Student: The target is a bacterial phosphoenolpyruvate synthase, and the binder is an antibody Fv, numbered sequentially along each chain.
Target sequence: MSKTLIGRAAGQGTAKGTAKIILSEKEFSKFQAGDILVTKQTSPAWTPLFAVAKAVVTELGGILSHAAIVAREYGIPAVVGVKNATKEIEDGSRLEVSGNEGKVEII
Starting binder, heavy and light chains: VH: QVQLQESGPGLVKPSETLSLTCTVSGSSISSYGWHWVRQPPGKGLEGLGVILKSGKTKYNSALMSRVTISKDNSKSQVSLKMSSLTAADTAVYYCARDDEDEGMDVWGQGTTVTVSS VL: DIQMTQSPSSLSASLGDRVTISCSASQGIKRYLNWYQQKPDGTVKLLIYYTSSLQSGVPSRFSGSGSGTDYTLTISSLQPEDIATYYCQQDLRLPFTFGGGTKLEIK
The structures and binding effects discussed here are all computed predictions; none has been measured. If heavy-chain Lys53Arg were the only difference from this start, the first running best, would predicted binding remain the same?

Tutor: Lys53, in CDR-H2, lies against target Thr18 and forms a salt bridge with target Asp35. No, predicted binding would decrease, and by a large margin. The model finds no reliable placement for Arg53, so there are no new contacts to read. Arginine keeps the positive charge, so charge alone is probably not enough here; its greater bulk may be the problem. The running best is unchanged.

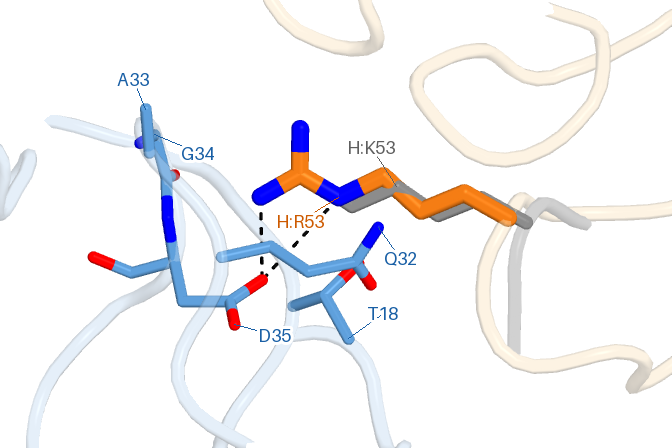
Heavy-chain Lys53Arg, with the old side chain in gray, the new one in orange and target residues in blue, including Thr18 and Asp35. Each close-up shows one of several predicted models, with close polar atoms joined by dashes; the description keeps to bonds found in a majority of the models.

Student: Classify heavy-chain Ser54Glu as affinity-enhancing, affinity-reducing or neutral in the predictions. What does Ser54 do beforehand?

Tutor: Ser54, also in CDR-H2, rests on target Gly92 and its side chain hydrogen-bonds to that residue's backbone. The substitution is predicted to be affinity-reducing, strongly so. Glu54 has no dependable modelled position. A likely reason is repulsion, since glutamate brings a negative charge close to target Glu90 and Asp91. The candidate is dropped.

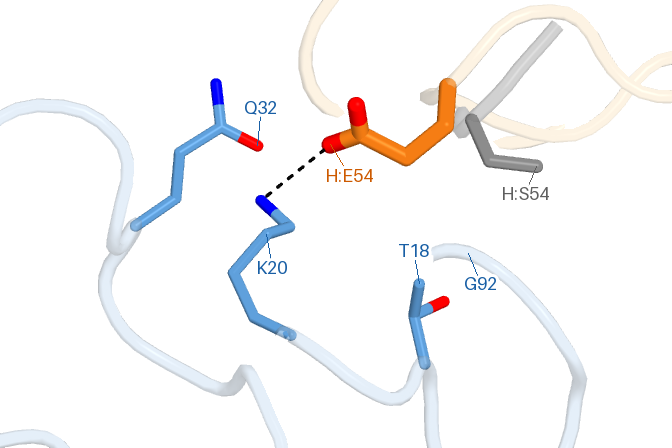
Heavy-chain Ser54Glu, shown with target residues Thr18, Lys20, Gln32 and Gly92.

Student: Next is heavy-chain Leu52Gln. Leu52 sits against target Arg94. Does the substitution make the binder stick better to the target, as far as the model can tell?

Tutor: Yes, it improves predicted binding, by a plain margin. Gln52 still lies against Arg94, so the listed contact is the same. The gain may come from polarity: glutamine is probably a more comfortable neighbour for a charged arginine than leucine is. This candidate becomes the running best, and Gln52 is carried forward.

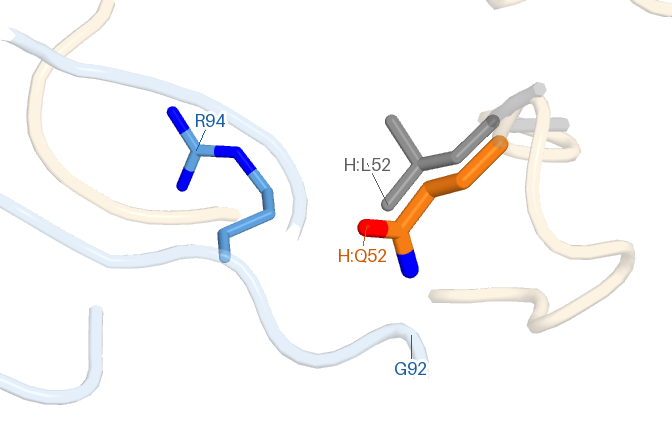
Heavy-chain Leu52Gln, shown with target residues Gly92 and Arg94.

Student: Back to heavy-chain Lys53, still beside target Thr18 and paired with Asp35. How would you characterise the predicted impact of Lys53His on the bound state?

Tutor: The bound state is predicted to be strongly destabilised. His53, like Arg53 before it, gets no trustworthy placement. Histidine is shorter than lysine and usually mostly uncharged, so it is likely a poor partner for Asp35. With both replacements failing, the position seems to want lysine in particular. The running best keeps Lys53.

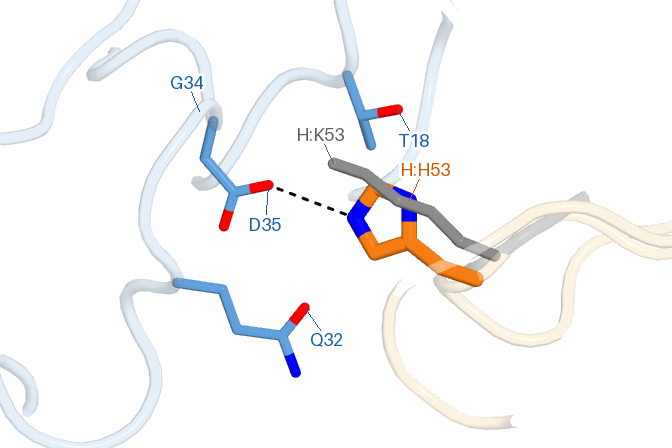
Heavy-chain Lys53His, shown with target residues Thr18, Gln32, Gly34 and Asp35.

Student: What does heavy-chain Asp101Ser do to predicted affinity for the target?

Tutor: Asp101, in CDR-H3, forms a salt bridge with target Lys54. Replacing it is expected to reduce affinity, plainly though not drastically. Ser101 manages a hydrogen bond to Lys54, and neighbouring heavy-chain Glu102 picks up a salt bridge with the same lysine. Against that, heavy-chain Glu100 loses its backbone hydrogen bond to target Lys16, its contact with Gly17 and its hydrogen bond to the backbone of Thr18. Uncharged serine probably anchors the loop less firmly. The substitution is not kept.

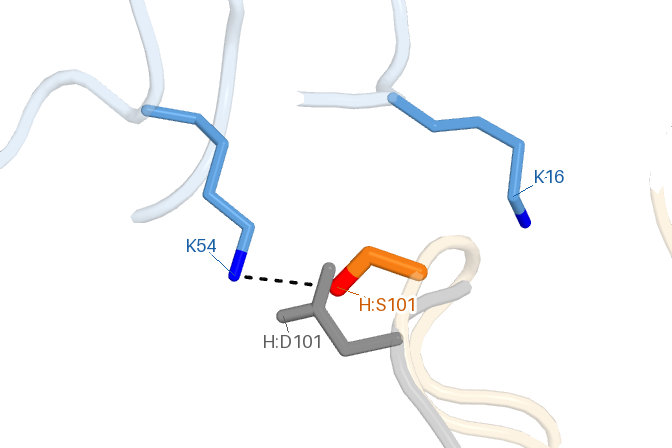
Heavy-chain Asp101Ser, shown with target residues Lys16 and Lys54.

Student: Ser54 again, with its hydrogen bond to the backbone of target Gly92. Is predicted binding impaired by heavy-chain Ser54Gln?

Tutor: Yes, impaired, by a plain margin. Yet Gln54 keeps both the hydrogen bond and the contact with Gly92, and heavy-chain Lys56 even gains a hydrogen bond to the backbone of target Asp91. The contacts therefore don't explain the loss. Glutamine's extra size is one possible cost, and it would apply to Glu54 as well. Ser54 stays.

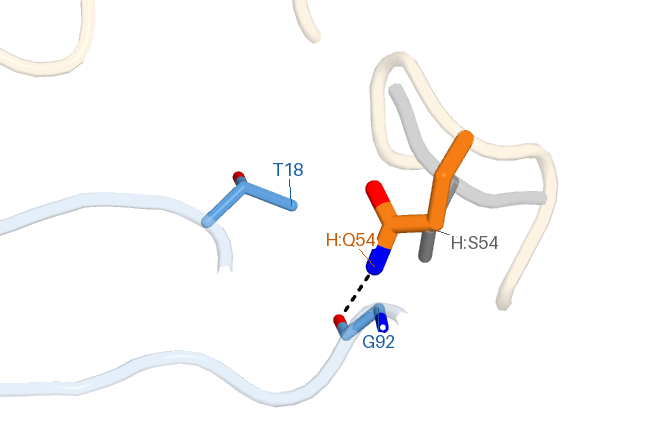
Heavy-chain Ser54Gln, shown with target residues Thr18 and Gly92.

Student: On to the light chain. If Asp91Asn were the only difference from the running best, would predicted binding remain the same?

Tutor: Asp91, in CDR-L3, makes a salt bridge with target Lys16, while its backbone hydrogen-bonds to Lys16 and Arg94. No, binding is predicted to decrease, and by a lot. Asn91 is not placed with any certainty. Asparagine is close to aspartate in size but has no charge, so the lost salt bridge is the likely culprit. The running best stands.

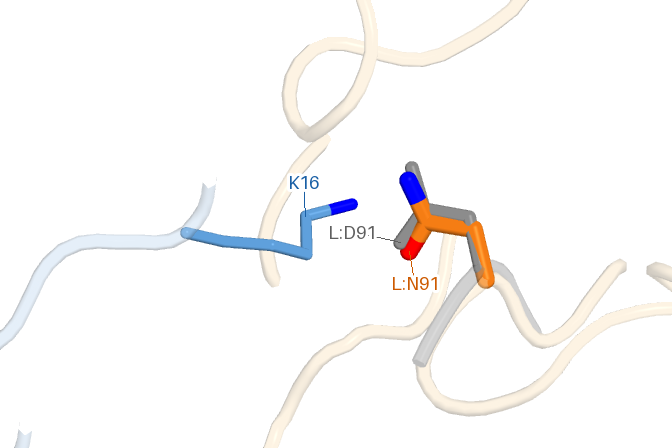
Light-chain Asp91Asn, laid onto the earlier design's pose, shown with target residue Lys16.

Student: Light-chain Leu94 lies against target Arg94. Classify Leu94Phe: affinity-enhancing, affinity-reducing or neutral, by prediction?

Tutor: Affinity-reducing in the model, by a plain margin. Phe94 holds no lasting contact with the target, and others shift around it. Heavy-chain Gln52 loses Arg94, as do the backbone hydrogen bonds from light-chain Asp91 and Leu92. In exchange, heavy-chain Lys58 hydrogen-bonds to the backbone of target Ile107, heavy-chain Asp98 forms a salt bridge with Arg94, and Leu92 reaches Glu96. The larger ring probably disturbs a well-fitted group around Arg94. The candidate is set aside.

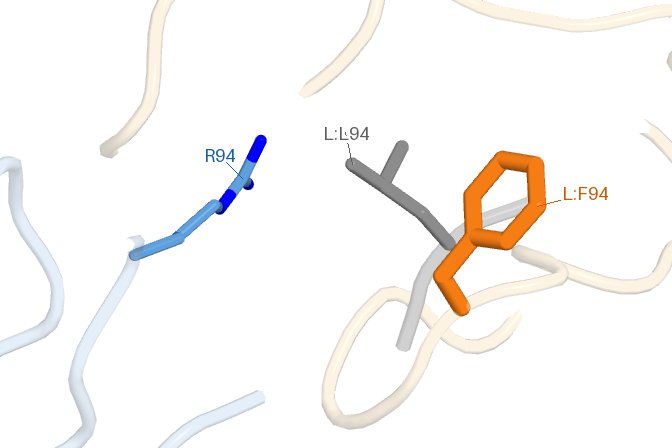
Light-chain Leu94Phe, shown with target residue Arg94.

Student: Light-chain Arg93 hydrogen-bonds to target Ser2 and forms a salt bridge with target Glu105. Does Arg93Tyr make the binder stick better, according to the predictions?

Tutor: Yes, predicted binding plainly improves. Tyr93 gives up Ser2 and the salt bridge, but it hydrogen-bonds to Glu105 and lies against both Glu105 and Ile107. Light-chain Leu92 also gains contact with target Glu96. An aromatic ring likely suits greasy Ile107 better than a charged arginine does, while the hydroxyl still serves Glu105. This is the new running best, now with Gln52 and Tyr93.

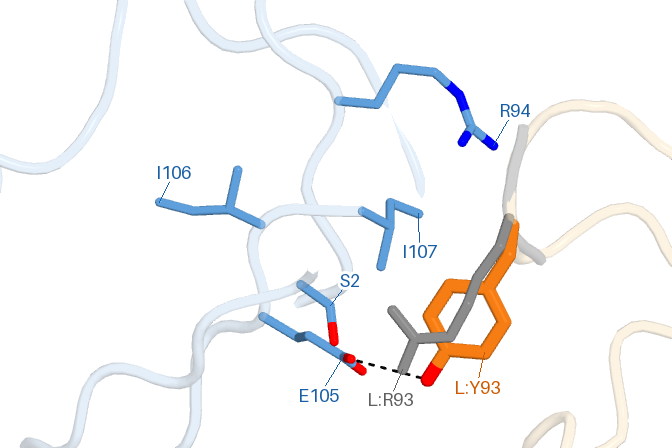
Light-chain Arg93Tyr, shown with target residues Ser2, Arg94, Glu105, Ile106 and Ile107.

Student: Light-chain Asp91 still holds its salt bridge with target Lys16. How would you characterise the predicted impact of Asp91Gln on the bound state?

Tutor: Strongly destabilised, by prediction. Gln91 has no settled position in the model. Glutamine is longer than asparagine but equally uncharged, so both failures fit the idea that Lys16 needs a negative partner. Asp91 remains in the running best.

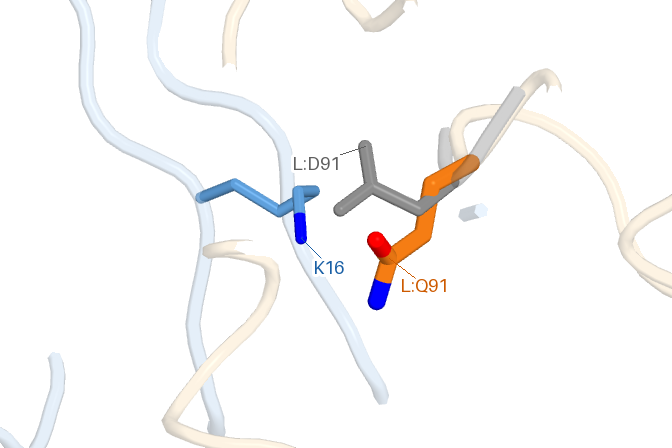
Light-chain Asp91Gln, laid onto the earlier design's pose, shown with target residue Lys16.

Student: What does light-chain Tyr32Arg do to predicted affinity?

Tutor: Tyr32, in CDR-L1, lies against target Lys16 and Glu96 and hydrogen-bonds to Glu96. The substitution is expected to reduce affinity by a large margin. Arg32 cannot be placed confidently, so its contacts are unknown. Arginine could in principle pair with Glu96, but it also puts a positive charge near Lys16, where repulsion is likely. Tyr32 is retained.

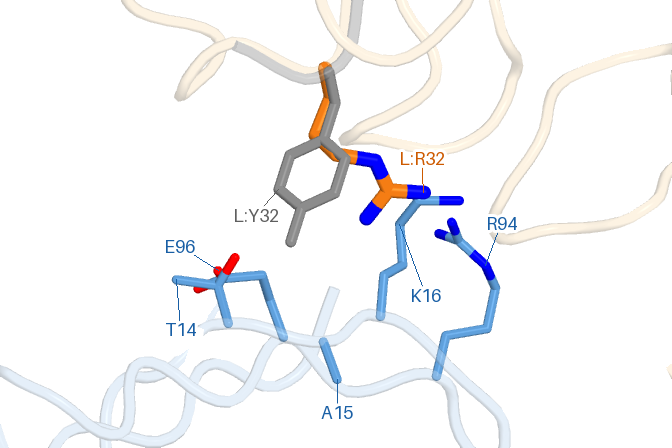
Light-chain Tyr32Arg, laid onto the earlier design's pose, shown with target residues including Lys16 and Glu96.

Student: Heavy-chain Glu102, in CDR-H3, has no lasting contact with the target in the running best. Is predicted binding impaired by Glu102Lys?

Tutor: Not at all; it is predicted to be enhanced, by a plain margin. Lys102 has no lasting target contact either, and no other contact changes, so the contacts leave the gain unexplained. The candidate becomes the running best, carrying Gln52, Lys102 and Tyr93.

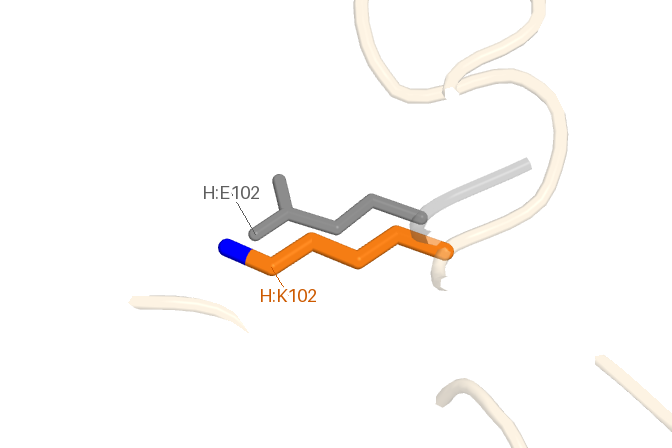
Heavy-chain Glu102Lys, with no target residue close enough to be drawn.

Student: Light-chain Phe96 lies against target Arg94. If Phe96Val were the only difference from the running best, would predicted binding remain the same?

Tutor: Yes, it would remain about the same in the model. Smaller Val96 no longer holds Arg94, and heavy-chain Gln52 loses its contact there too. Since the prediction hardly moves, these two contacts probably contribute little on their own. With no gain to carry forward, the running best keeps Phe96.

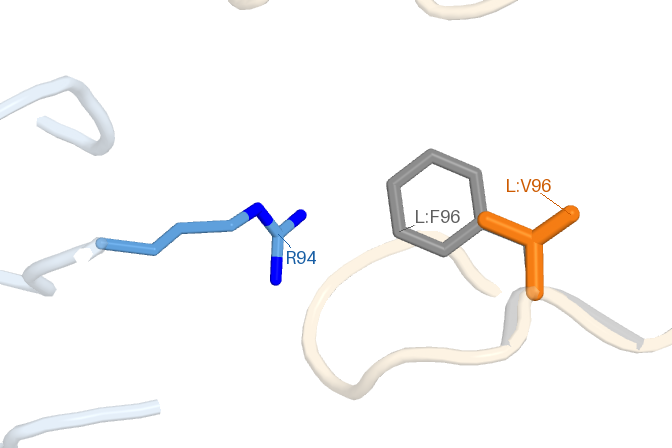
Light-chain Phe96Val, shown with target residue Arg94.

Student: Light-chain Tyr93 now hydrogen-bonds to target Glu105 and covers part of Glu105 and Ile107. Classify Tyr93Met as predicted affinity-enhancing, affinity-reducing or neutral.

Tutor: Affinity-reducing, with a large predicted drop. Met93 touches only target Ser2, and light-chain Leu92 loses its contact with Glu96. Methionine is greasy but has neither an aromatic ring nor a hydroxyl, so it likely cannot replace what tyrosine offers Glu105. Tyr93 stays.

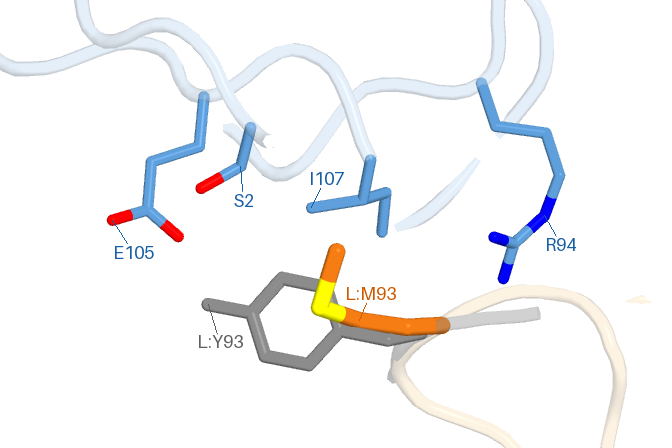
Light-chain Tyr93Met, shown with target residues Ser2, Arg94, Glu105 and Ile107.

Student: Light-chain Lys30, in CDR-L1, forms salt bridges with target Glu96 and Glu105. Does Lys30Ile make the binder stick better in the predictions?

Tutor: No, it makes predicted binding much worse. Ile30 has only faint contact with the two glutamates. A greasy, uncharged side chain is a poor match for a pair of negative charges, which likely accounts for the loss. The running best is unchanged.

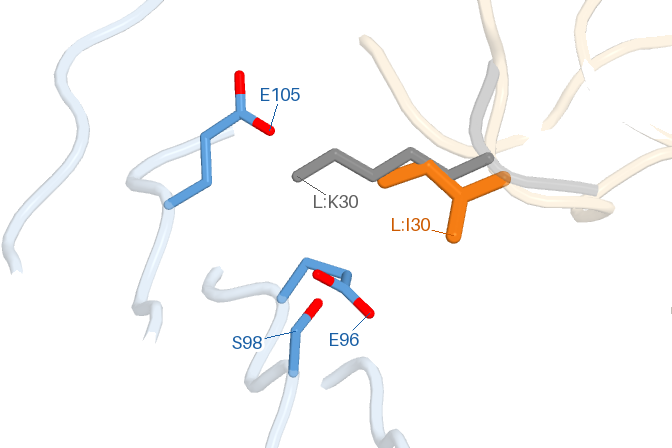
Light-chain Lys30Ile, shown with target residues Glu96, Ser98 and Glu105.

Student: How would you characterise the predicted impact of light-chain Tyr93Arg on the bound state, given tyrosine's contacts with Glu105 and Ile107?

Tutor: It is predicted to be strongly destabilised. Arg93 returns to the starting residue's contacts, a hydrogen bond to target Ser2 and a salt bridge with Glu105, but gives up Ile107. That agrees in direction with the earlier gain from Arg93Tyr, and losing the aromatic cover is again the likely reason. Why the drop looks larger than that gain is not clear from the contacts. Tyr93 is kept.

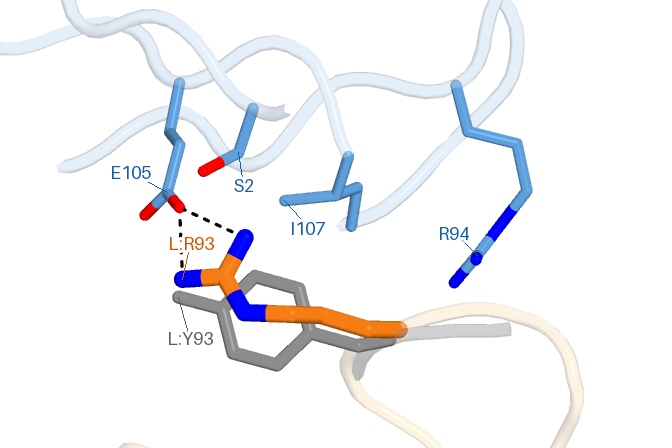
Light-chain Tyr93Arg, shown with target residues Ser2, Arg94, Glu105 and Ile107.

Student: Light-chain Lys30 still bridges to target Glu96 and Glu105. What does Lys30Ser do to predicted affinity?

Tutor: It is expected to reduce it, plainly, though less severely than isoleucine did. Ser30 has only a slight contact with Glu96. Serine is also uncharged, so the salt bridges go; being polar, it may simply sit more easily among acids than isoleucine. The substitution is rejected.

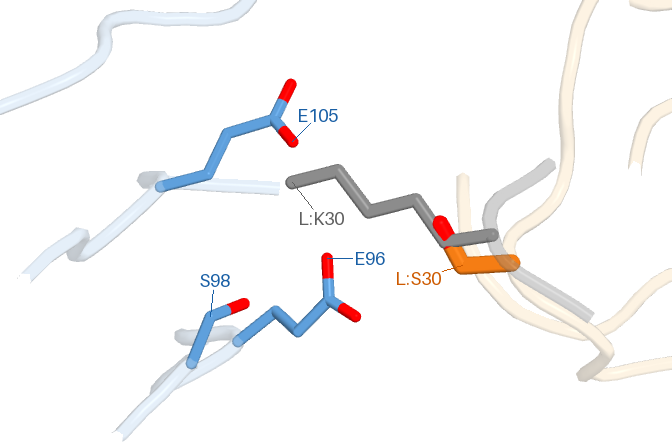
Light-chain Lys30Ser, shown with target residues Glu96, Ser98 and Glu105.

Student: Light-chain Leu92 touches target Glu96 and Ile107, and its backbone hydrogen-bonds to Arg94. Is predicted binding impaired by Leu92Phe?

Tutor: Yes, heavily impaired in the model. Phe92 keeps all of those contacts and adds Glu105, but its neighbours suffer: light-chain Asp91 loses its salt bridge with Lys16, and Tyr93 loses both its hydrogen bond to Glu105 and its contact with it. The bigger ring probably crowds them out. Leu92 remains.

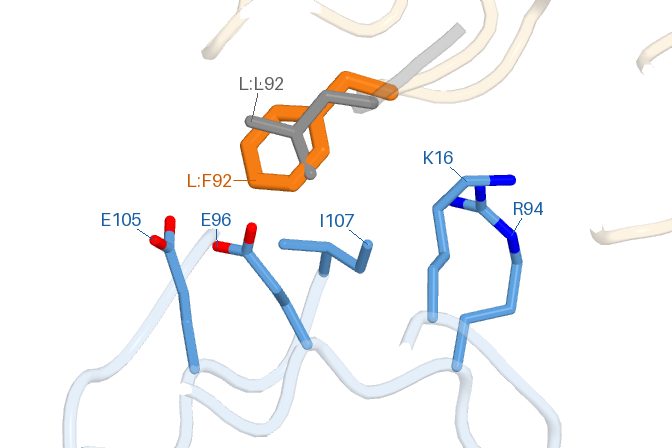
Light-chain Leu92Phe, shown with target residues including Lys16, Glu96, Glu105 and Ile107.

Student: With every substitution now covered, which candidate is best overall?

Tutor: The one carrying heavy-chain Leu52Gln + Glu102Lys and light-chain Arg93Tyr. It is predicted to bind far better than the start.
Final binder, heavy and light chains: VH: QVQLQESGPGLVKPSETLSLTCTVSGSSISSYGWHWVRQPPGKGLEGLGVIQKSGKTKYNSALMSRVTISKDNSKSQVSLKMSSLTAADTAVYYCARDDEDKGMDVWGQGTTVTVSS VL: DIQMTQSPSSLSASLGDRVTISCSASQGIKRYLNWYQQKPDGTVKLLIYYTSSLQSGVPSRFSGSGSGTDYTLTISSLQPEDIATYYCQQDLYLPFTFGGGTKLEIK

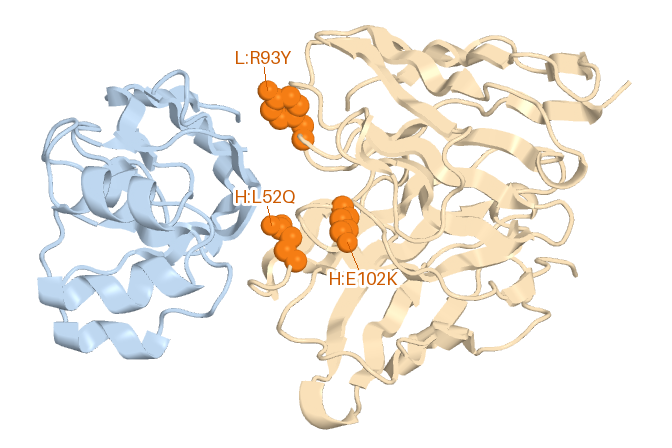
The whole final complex, with the target in pale blue, the binder in pale orange and the side chains that differ from the start as orange spheres.

Student: What does this target want from a binder?

Tutor: Mostly, the predictions favor matched charges. Light-chain Lys30 should stay positive opposite target Glu96 and Glu105, and light-chain Asp91 negative opposite Lys16; every uncharged replacement tried at either position loses. Heavy-chain Asp101 suits Lys54 better than serine does. Heavy-chain Lys53, facing Asp35, appears to need lysine itself, since arginine and histidine both fail badly.

Shape matters as well. Heavy-chain position 54, against Gly92, favors small, uncharged serine: glutamine costs something and glutamate far more. Light-chain Leu92 and Leu94 should not be enlarged to phenylalanine, which upsets their neighbours' contacts. Light-chain position 93 favors tyrosine, which serves both Glu105 and Ile107, over arginine or methionine. Tyr32 is better left alone than made arginine, though that is a single test.

Around Arg94, heavy-chain Gln52 is preferred to leucine, while light-chain Phe96 can become valine at little predicted cost. Lysine beats glutamate at heavy-chain position 102, for reasons the contacts don't show. The general caution is to avoid removing a charge that has an opposite partner, and to avoid adding bulk where the fit is already close, even when the new side chain gains a contact of its own.